# Reading an Antibody Interface, Mutation by Mutation

The target is a two-component system response regulator protein from Enterobacterales; the sequence shown may be one domain of it.

Target sequence: MRRCVAGAARRRTAGAGSGGINPREREVFDLLVKGDSVKEIAFKLDLSHKTVHVHRANVLGKLQCHSTIELVHFALDHQLLTGH

Starting antibody, heavy (VH) and light (VL) chains, each numbered sequentially from its first residue: VH: QVQLLESGGKLVKPGGSLRLSCAASGFTFSKHFMIWIRQAPGKGLEWISYIYRYNGKAIYADSLMGRFTISRDNAKNSLYLQMNSLRTEDTAVYYCARDEELPDSDGYNWEVIDHWGQGTLVTVSS VL: DIVMTQSPLSLPVTPGEPASISCRSSQSLEVPKFNGIVEWYLQKPGQSPQLLIYLNSNRFSGVPDRFSGSGSGTDFTLKISRVEAEDAGVYYCMQELLNPPTFGGGTKVEIK

A model of the two together, with the target as the first chain:
Amino acid sequence: MRRCVAGAARRRTAGAGSGGINPREREVFDLLVKGDSVKEIAFKLDLSHKTVHVHRANVLGKLQCHSTIELVHFALDHQLLTGH
Amino acid sequence: QVQLLESGGKLVKPGGSLRLSCAASGFTFSKHFMIWIRQAPGKGLEWISYIYRYNGKAIYADSLMGRFTISRDNAKNSLYLQMNSLRTEDTAVYYCARDEELPDSDGYNWEVIDHWGQGTLVTVSS
Amino acid sequence: DIVMTQSPLSLPVTPGEPASISCRSSQSLEVPKFNGIVEWYLQKPGQSPQLLIYLNSNRFSGVPDRFSGSGSGTDFTLKISRVEAEDAGVYYCMQELLNPPTFGGGTKVEIK
């Protein structure tokens, strides 16, 4: 179900995280939606596991998502996955 | 069916060097972080190092002071621990271990140590 | 490094009775959504360690439901509701929330 930011999507003109997700949280978001584990994200971003957990929780809260699965659906629905 | 088999443990003198090996089978080795953990006789478990899936990137316990190097050869399904400048306090059983991803109900991937080898004994003594 | 302090060091238990093992961390292991990032391992006599509990309270595959983990912040507990002979061994708590990962000193469970 599309519970993440469904109301926000109706009224926002840009899907940018200008009012929500900061750059470090965006890096964690991008890796979460690609399926990376806590250890892999921590290693890639040179963060503690604790910091990764905090960033994940902040991203979930700011996007009104309840799980990483919902983040993946949100990313697909709003074309937020960085292709490369 | 997952098997981890350590080898190379033996008696060495202080100041010496030793290379431990771990042969892996029954899983796709290249998709797992791998770990060395040791246990001195009659003592508890001490984490040594883990190594990323590829590229040789690794994290070490600070107490080792750069004396140990973890490495892997994914083509040979093998994990290694090079130990230099050995001290008597390095006497221990050395375990090879595997991380495994366990999804939880919200799709958040967590890694645990789900398989340990039998261990290989390193004795550092004059 | 985070110090993990276990008590008691030795725990003799009569078969069929409950057992409780305490683990205290030198810093909070709590993160949002999780009361603590703690794992529990059992090393039976003459064997390698085996995983029992992860993420504080999740039983690993094949672990009997008589094992349960709980706690939050800095205080964590492993409970065995009815101890059996095969439960003898040394129990270790472990954190890997902050590097380096660290184990507790162990609690030896002995069957009387």

Every structure and every effect on binding described here is computed from models, and none has been tested at the bench.

## 1. Heavy D106F with light L97Q

The first mutant changes both chains. Heavy Asp106, in CDR-H3, forms a salt bridge with the target's Arg56, rests on Ser67 and shares backbone hydrogen bonds with Thr68 and Ile69. Light Leu97, in CDR-L3, lies against the target's Lys50 and shares backbone hydrogen bonds with His49 and Lys50. D106F swaps the acid for an aromatic ring; L97Q swaps a greasy side chain for a polar one.

The pair is predicted to destabilize the complex, so the baseline stays as it was. The model finds no reliable placement for the mutant, so its new contacts can't be read. Phenylalanine has no charge to offer Arg56, which probably contributes, but the two mutations can't be separated.

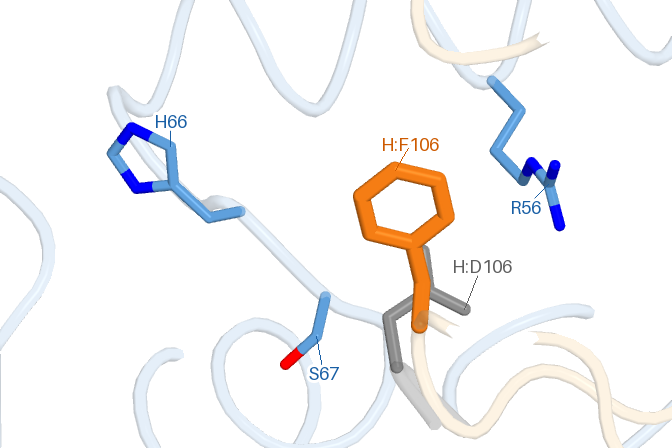
Heavy D106F, with the old side chain in gray, the new one in orange and the target's Arg56, His66 and Ser67 in blue. The close-ups each come from a single predicted structure, whose polar contacts are dashed; the discussion ignores those that don't recur across predictions.

## 2. Light N99D

Light Asn99 sits in CDR-L3 and has no lasting contact with the target. N99D keeps the side chain about the same size but gives it a negative charge.

This mutant shows a plain predicted gain and becomes the new baseline, carrying Asp99 in the light chain. The new side chain only grazes the target's His49, so the contacts explain little. One possibility is that a negative charge suits a neighborhood that includes the target's basic Lys50.

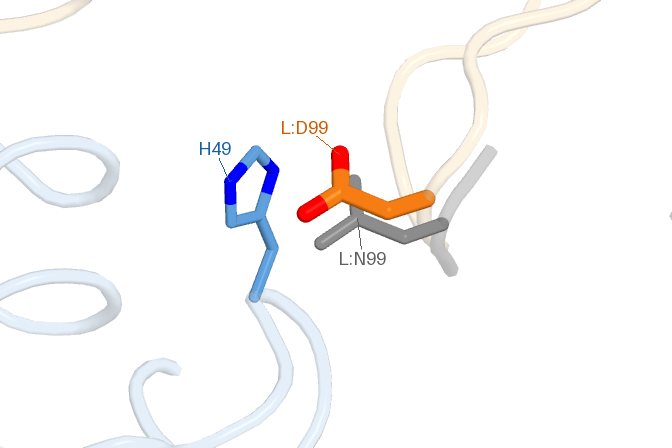
Light N99D beside the target's His49.

## 3. Heavy F33K

Heavy Phe33, in CDR-H1, lies against three target residues: Lys39, Glu40 and Phe43. F33K replaces its aromatic ring with a long, positively charged chain.

The predicted loss is large, and the baseline is kept. No trustworthy bound arrangement emerges for Lys33, so there are no new contacts to compare. The likely reason is that lysine gives up the aromatic surface next to Phe43 and brings a positive charge toward Lys39, which carries the same charge.

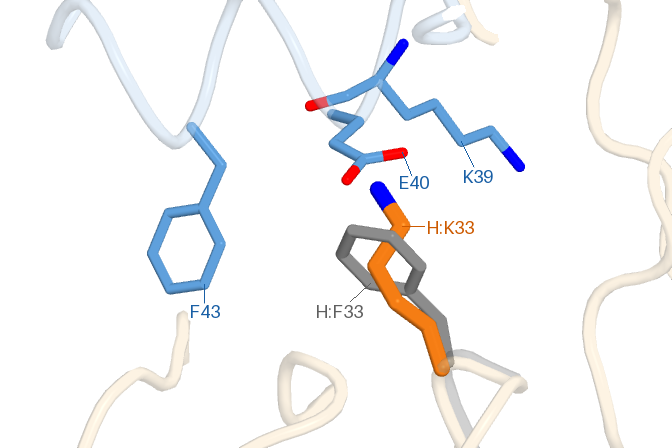
Heavy F33K with the target's Lys39, Glu40 and Phe43.

## 4. Heavy G107S with heavy Y108R

These two mutations are neighbors in CDR-H3. Heavy Gly107 makes only light contact with the target's Thr68 and Ile69. Heavy Tyr108 does much more, lying against Leu32, Val38, His53 and Arg56. G107S adds a small polar side chain, while Y108R trades an aromatic ring for a positive charge.

Together they are predicted to destabilize the complex severely, and the baseline is unchanged. The modeled pose is too uncertain to show what either new residue touches. Arginine at 108 would lose the aromatic packing and bring its charge near the target's Arg56, a plausible source of trouble, though the share owed to Ser107 is unknown.

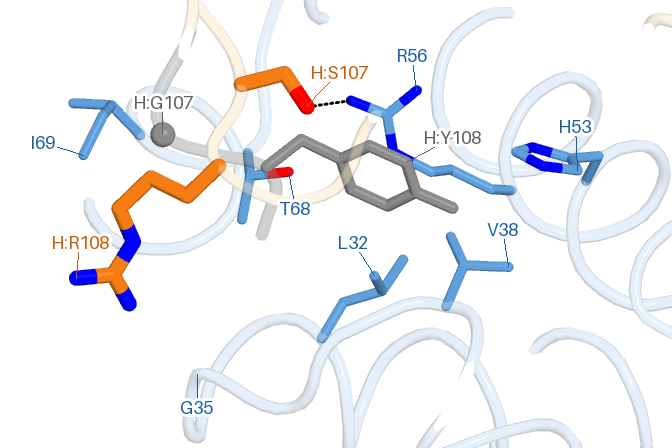
Heavy G107S and Y108R with the target's Leu32, Gly35, Val38, His53, Arg56, Thr68 and Ile69.

## 5. Heavy D106N with light L97F

This mutant returns to two positions already seen. In the baseline, heavy Asp106 still pairs with the target's Arg56 and hydrogen-bonds through its backbone to Thr68 and Ile69, while light Leu97 covers Lys50 and shares a backbone hydrogen bond with it. D106N is nearly the same size as the original but uncharged; L97F is larger and aromatic.

A large predicted loss follows, and neither mutation is carried forward. Once more the model can't settle the complex. Asparagine can't form the salt bridge with Arg56, which may matter a good deal, but the phenylalanine at light 97 could also be at fault.

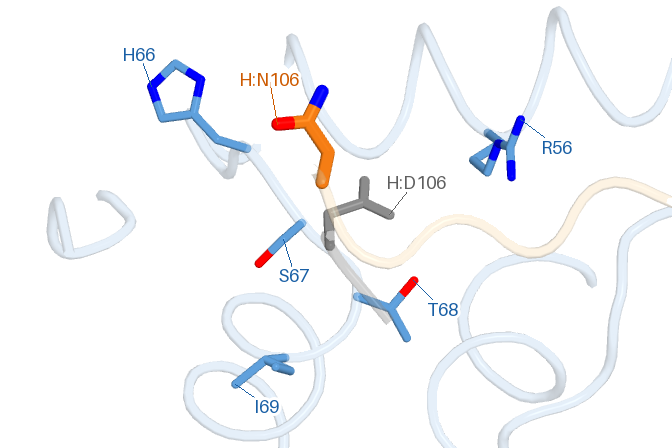
Heavy D106N with the target's Arg56, His66, Ser67, Thr68 and Ile69.

## 6. Heavy D99K

Heavy Asp99, in CDR-H3, forms a salt bridge with the target's Lys39. D99K reverses the charge at that position.

The mutant is predicted to destabilize the complex by a wide margin, leaving the baseline in place. Its pose is not dependable enough to assign contacts to Lys99. Since this mutation stands alone, the inference is fairly direct: an attraction to Lys39 gives way to two positive charges facing each other.

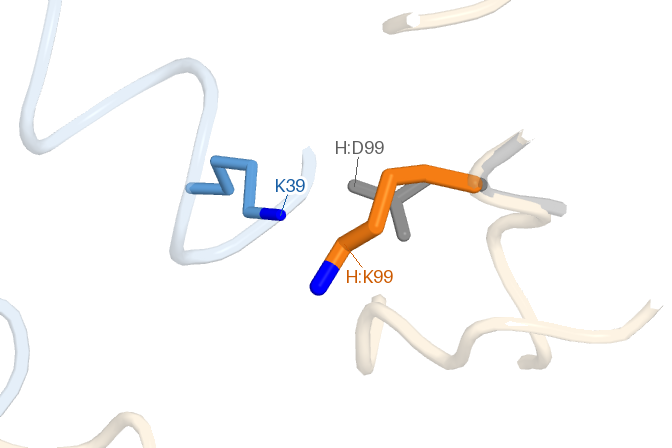
Heavy D99K, laid onto the earlier design's pose, with the target's Lys39.

## 7. Heavy D106R

Heavy Asp106 is now changed by itself. Its baseline partners are the target's Arg56 (a salt bridge), Ser67 (packing), and Thr68 and Ile69 (backbone hydrogen bonds). D106R replaces the acid with a large basic side chain.

The predicted loss is again large, and the baseline keeps Asp106. The model offers no firm view of where Arg106 goes. With no partner mutation to share the blame, charge is the simplest explanation: arginine would meet the target's Arg56 with repulsion rather than attraction.

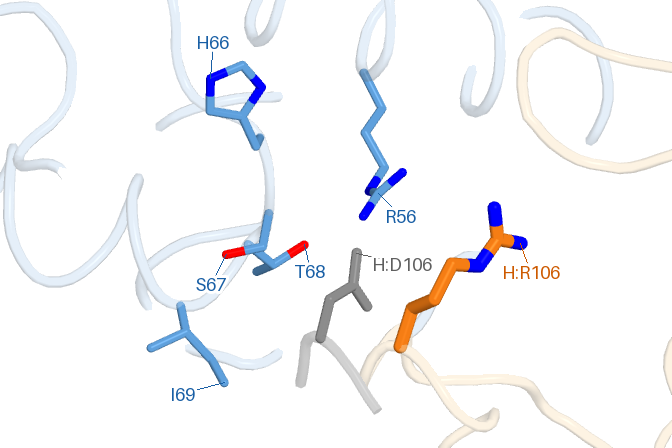
Heavy D106R, laid onto the earlier design's pose, with the target's Arg56, His66, Ser67, Thr68 and Ile69.

## 8. Light F34T

Light Phe34, in CDR-L1, rests against the target's His53. F34T substitutes a small, partly polar side chain.

The complex is predicted to be plainly less stable, so Phe34 stays. Thr34 keeps no lasting contact with the target. Two backbone hydrogen bonds elsewhere also vanish, one between heavy Asp106 and the target's Ile69, the other between light Leu97 and Lys50. Threonine is probably too small, and lacks the aromatic ring, to replace the packing on His53.

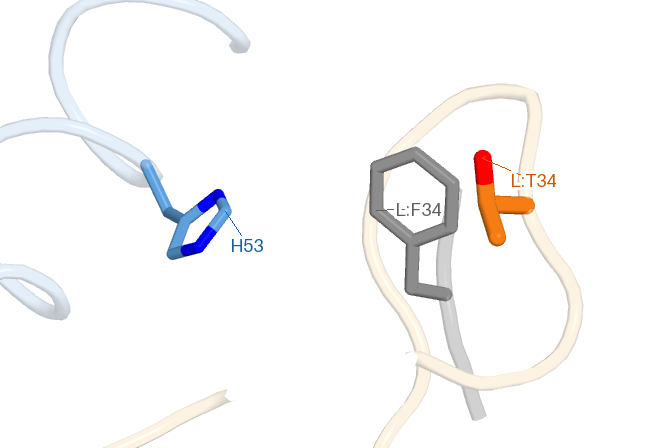
Light F34T beside the target's His53.

## 9. Heavy N109K with light K33S

Heavy Asn109, in CDR-H3, uses its side chain to hydrogen-bond to the backbone of the target's Gly35 and also lies against Ser37. Light Lys33, in CDR-L1, lightly touches Arg56 and His66. N109K introduces a longer, positively charged side chain, and K33S removes one.

The pair brings a plain predicted gain, and both mutations enter the baseline. Heavy Lys109 keeps the hydrogen bond to Gly35, packs against both Gly35 and Ser37, and adds a backbone hydrogen bond with Val38. Light Ser33 just brushes Arg56. Elsewhere, heavy Asp99 now packs against Lys39, and light Ile37 against His53. Lysine's extra length may help it cover Gly35, but the credit can't be divided between the two mutations.

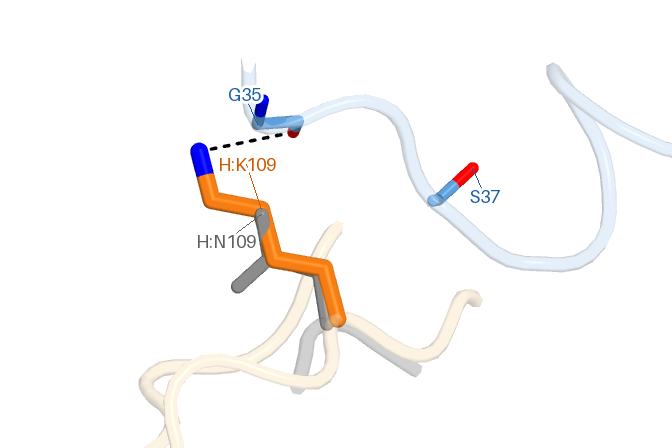
Heavy N109K with the target's Gly35 and Ser37.

## 10. Heavy W110L

Heavy Trp110, in CDR-H3, lies against the target's Val38 and His53. W110L exchanges a bulky aromatic for a smaller, still greasy side chain.

The mutant is predicted to stabilize the complex plainly, and Leu110 joins the baseline. It covers the same two target residues. Heavy Asp106 gains a side-chain hydrogen bond to the backbone of Thr68, while light Ile37 loses its packing on His53. Leucine may supply enough hydrophobic surface with less bulk, though the contacts account for the gain only in part.

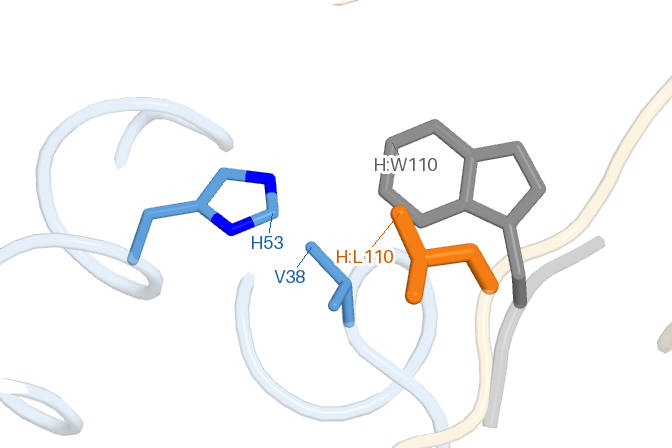
Heavy W110L with the target's Val38 and His53.

## 11. Heavy F33I with heavy Y108Q

Both mutations remove an aromatic ring. Heavy Phe33 covers the target's Lys39, Glu40 and Phe43. Heavy Tyr108 packs against Leu32, Val38, His53 and Arg56, and hydrogen-bonds to His53. F33I keeps a hydrophobic side chain; Y108Q brings in a polar one.

The result is a large predicted loss, and the baseline retains both aromatics. The antibody shifts on the target. Ile33 reaches only Lys39, and Gln108 now rests on Arg56 and Ser67. Heavy Tyr50 and Ile59 lose Phe43, and heavy Asp106 loses its salt bridge with Arg56. Neither replacement offers an aromatic surface, which probably weakens the packing, but their separate effects remain unknown.

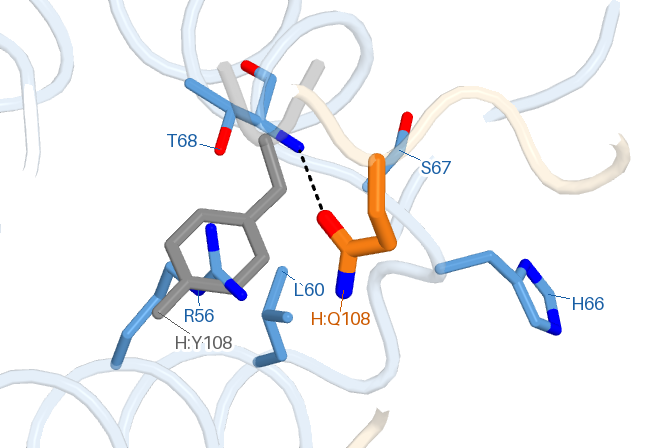
Heavy Y108Q, with the old binder laid onto the new pose, and the target's Arg56, Leu60, His66, Ser67 and Thr68.

## 12. Heavy D99E

Heavy Asp99 both packs against the target's Lys39 and forms a salt bridge with it. D99E keeps the negative charge and lengthens the side chain.

This mutant is predicted to destabilize the complex, a plain loss rather than a large one, and Asp99 stays. Glu99 retains both the packing and the salt bridge. The one listed change is elsewhere: heavy Asp106 loses its side-chain hydrogen bond to the backbone of Thr68. The extra length may fit less well, but the contacts at position 99 don't show why.

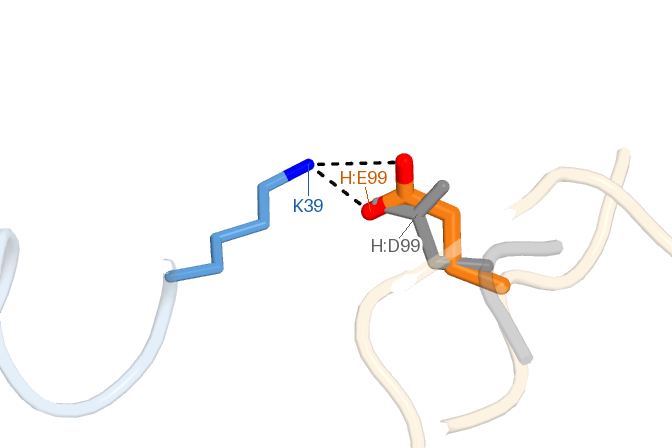
Heavy D99E with the target's Lys39.

## 13. Heavy G107I

Heavy Gly107 has no side chain to speak of and only skims the target's Thr68 and Ile69. G107I places a bulky hydrophobic group there, right beside Asp106.

The predicted loss is large, and the glycine is retained. Ile107 does gain a hydrogen bond from its own backbone to Arg56. Meanwhile, heavy Asp106 loses its salt bridge with Arg56, its packing on Ser67 and its backbone hydrogen bond with Thr68. The added bulk probably disturbs its neighbor's placement.

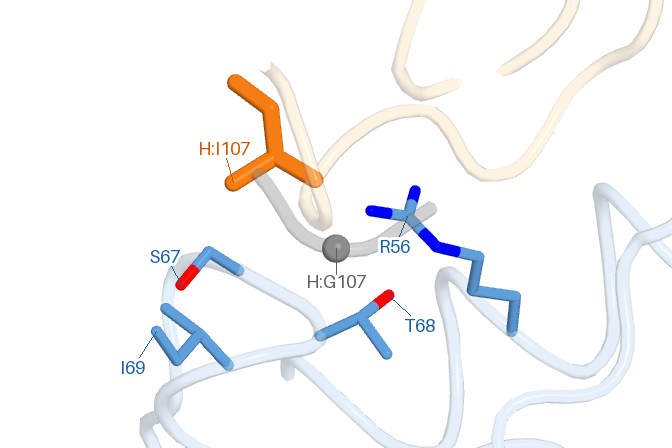
Heavy G107I with the target's Arg56, Ser67, Thr68 and Ile69.

## 14. Light V31A with light E96D

Light Val31, in CDR-L1, packs against the target's His53. Light Glu96, in CDR-L3, forms a salt bridge with Lys39, lies against His49 and hydrogen-bonds to it through its backbone. V31A trims a hydrophobic side chain, and E96D shortens an acidic one.

Predicted stability is essentially unchanged, and the baseline is not replaced. Ala31 still touches His53. Asp96 keeps only the backbone hydrogen bond to His49, perhaps because the shorter acid can't reach Lys39. Heavy Tyr50 also loses its packing on Lys39, while light Pro32 gains contact with His53 and Val54, which may offset some of the loss.

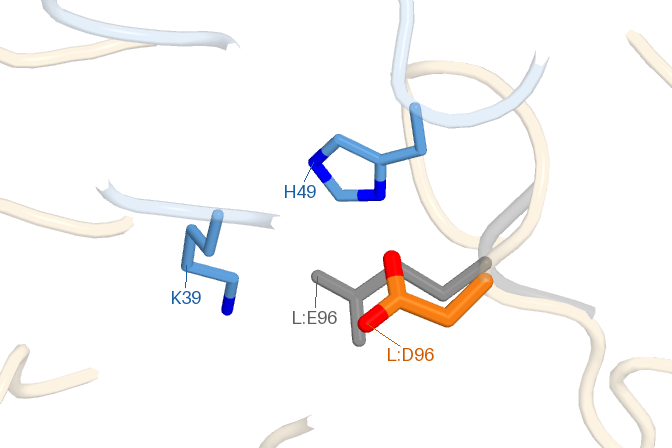
Light E96D with the target's Lys39 and His49.

## 15. Light F34L with light L97V

Light Phe34 again sits against the target's His53, and light Leu97 against Lys50, with a backbone hydrogen bond to that same lysine. F34L keeps the hydrophobic character but loses the ring; L97V is a slightly smaller hydrophobic residue.

The pair gives a plain predicted loss, and the baseline stands. Leu34 has no lasting target contact, and Val97 only skims His49 and Lys50, without the backbone hydrogen bond. Smaller or non-aromatic side chains may cover this surface less well, though either mutation could be responsible.

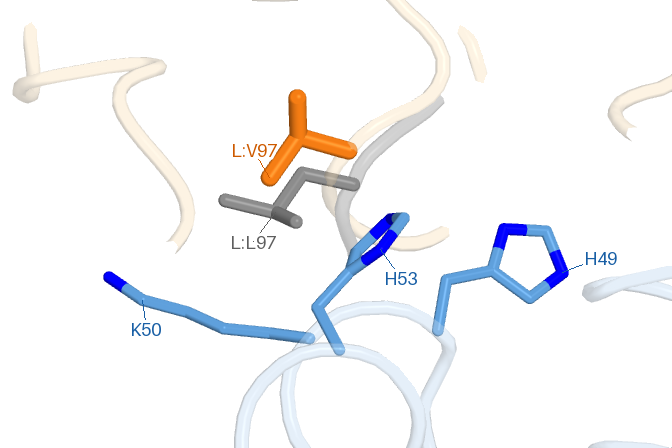
Light L97V with the target's His49, Lys50 and His53.

## The best design

The best design is the last baseline, which carries light N99D, heavy N109K, light K33S and heavy W110L. Compared with the starting antibody, it shows a large predicted gain in stability, and its modeled interface is confident.

Final antibody, heavy and light chains: VH: QVQLLESGGKLVKPGGSLRLSCAASGFTFSKHFMIWIRQAPGKGLEWISYIYRYNGKAIYADSLMGRFTISRDNAKNSLYLQMNSLRTEDTAVYYCARDEELPDSDGYKLEVIDHWGQGTLVTVSS VL: DIVMTQSPLSLPVTPGEPASISCRSSQSLEVPSFNGIVEWYLQKPGQSPQLLIYLNSNRFSGVPDRFSGSGSGTDFTLKISRVEAEDAGVYYCMQELLDPPTFGGGTKVEIK

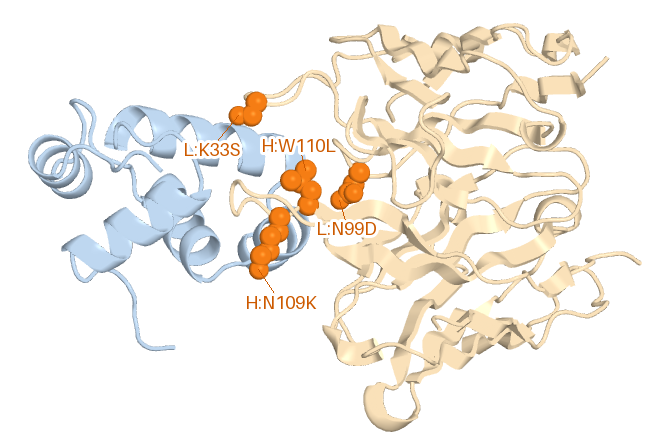
The whole final complex, with the target in pale blue, the binder in pale orange and the side chains that differ from the start as orange spheres.

## What this target wants from a binder

The predictions favor acids in CDR-H3 opposite the target's basic residues. Heavy 106 should be aspartate, facing Arg56: arginine alone is badly tolerated, and phenylalanine and asparagine also fail, though each was paired with a change at light 97. Heavy 99 should also be aspartate, facing Lys39. Reversing its charge costs far more than lengthening it to glutamate, so both charge and size seem to count.

Aromatic residues are favored at heavy 33, against Lys39, Glu40 and Phe43, and at light 34, against His53. Lysine at heavy 33 and threonine at light 34 each do harm alone. Heavy 108 seems to need its tyrosine against Leu32, Val38, His53 and Arg56, although it was only changed alongside other residues. Large side chains are not always better: leucine outperforms tryptophan at heavy 110, and heavy 107 is best left as glycine, since isoleucine there disturbs Asp106.

Lysine at heavy 109 is favored near Gly35 and Ser37, but only as tested together with serine at light 33. Aspartate at light 99 helps for reasons the contacts leave unclear. Leucine looks like the safe choice at light 97, though every alternative came with a second mutation. Light 31 and 96 appear more forgiving, at least when trimmed together.

Above all, the predictions advise against placing positive charge near Lys39 or Arg56 at heavy 33, 99, 106 or 108, and against any change that dislodges heavy Asp106.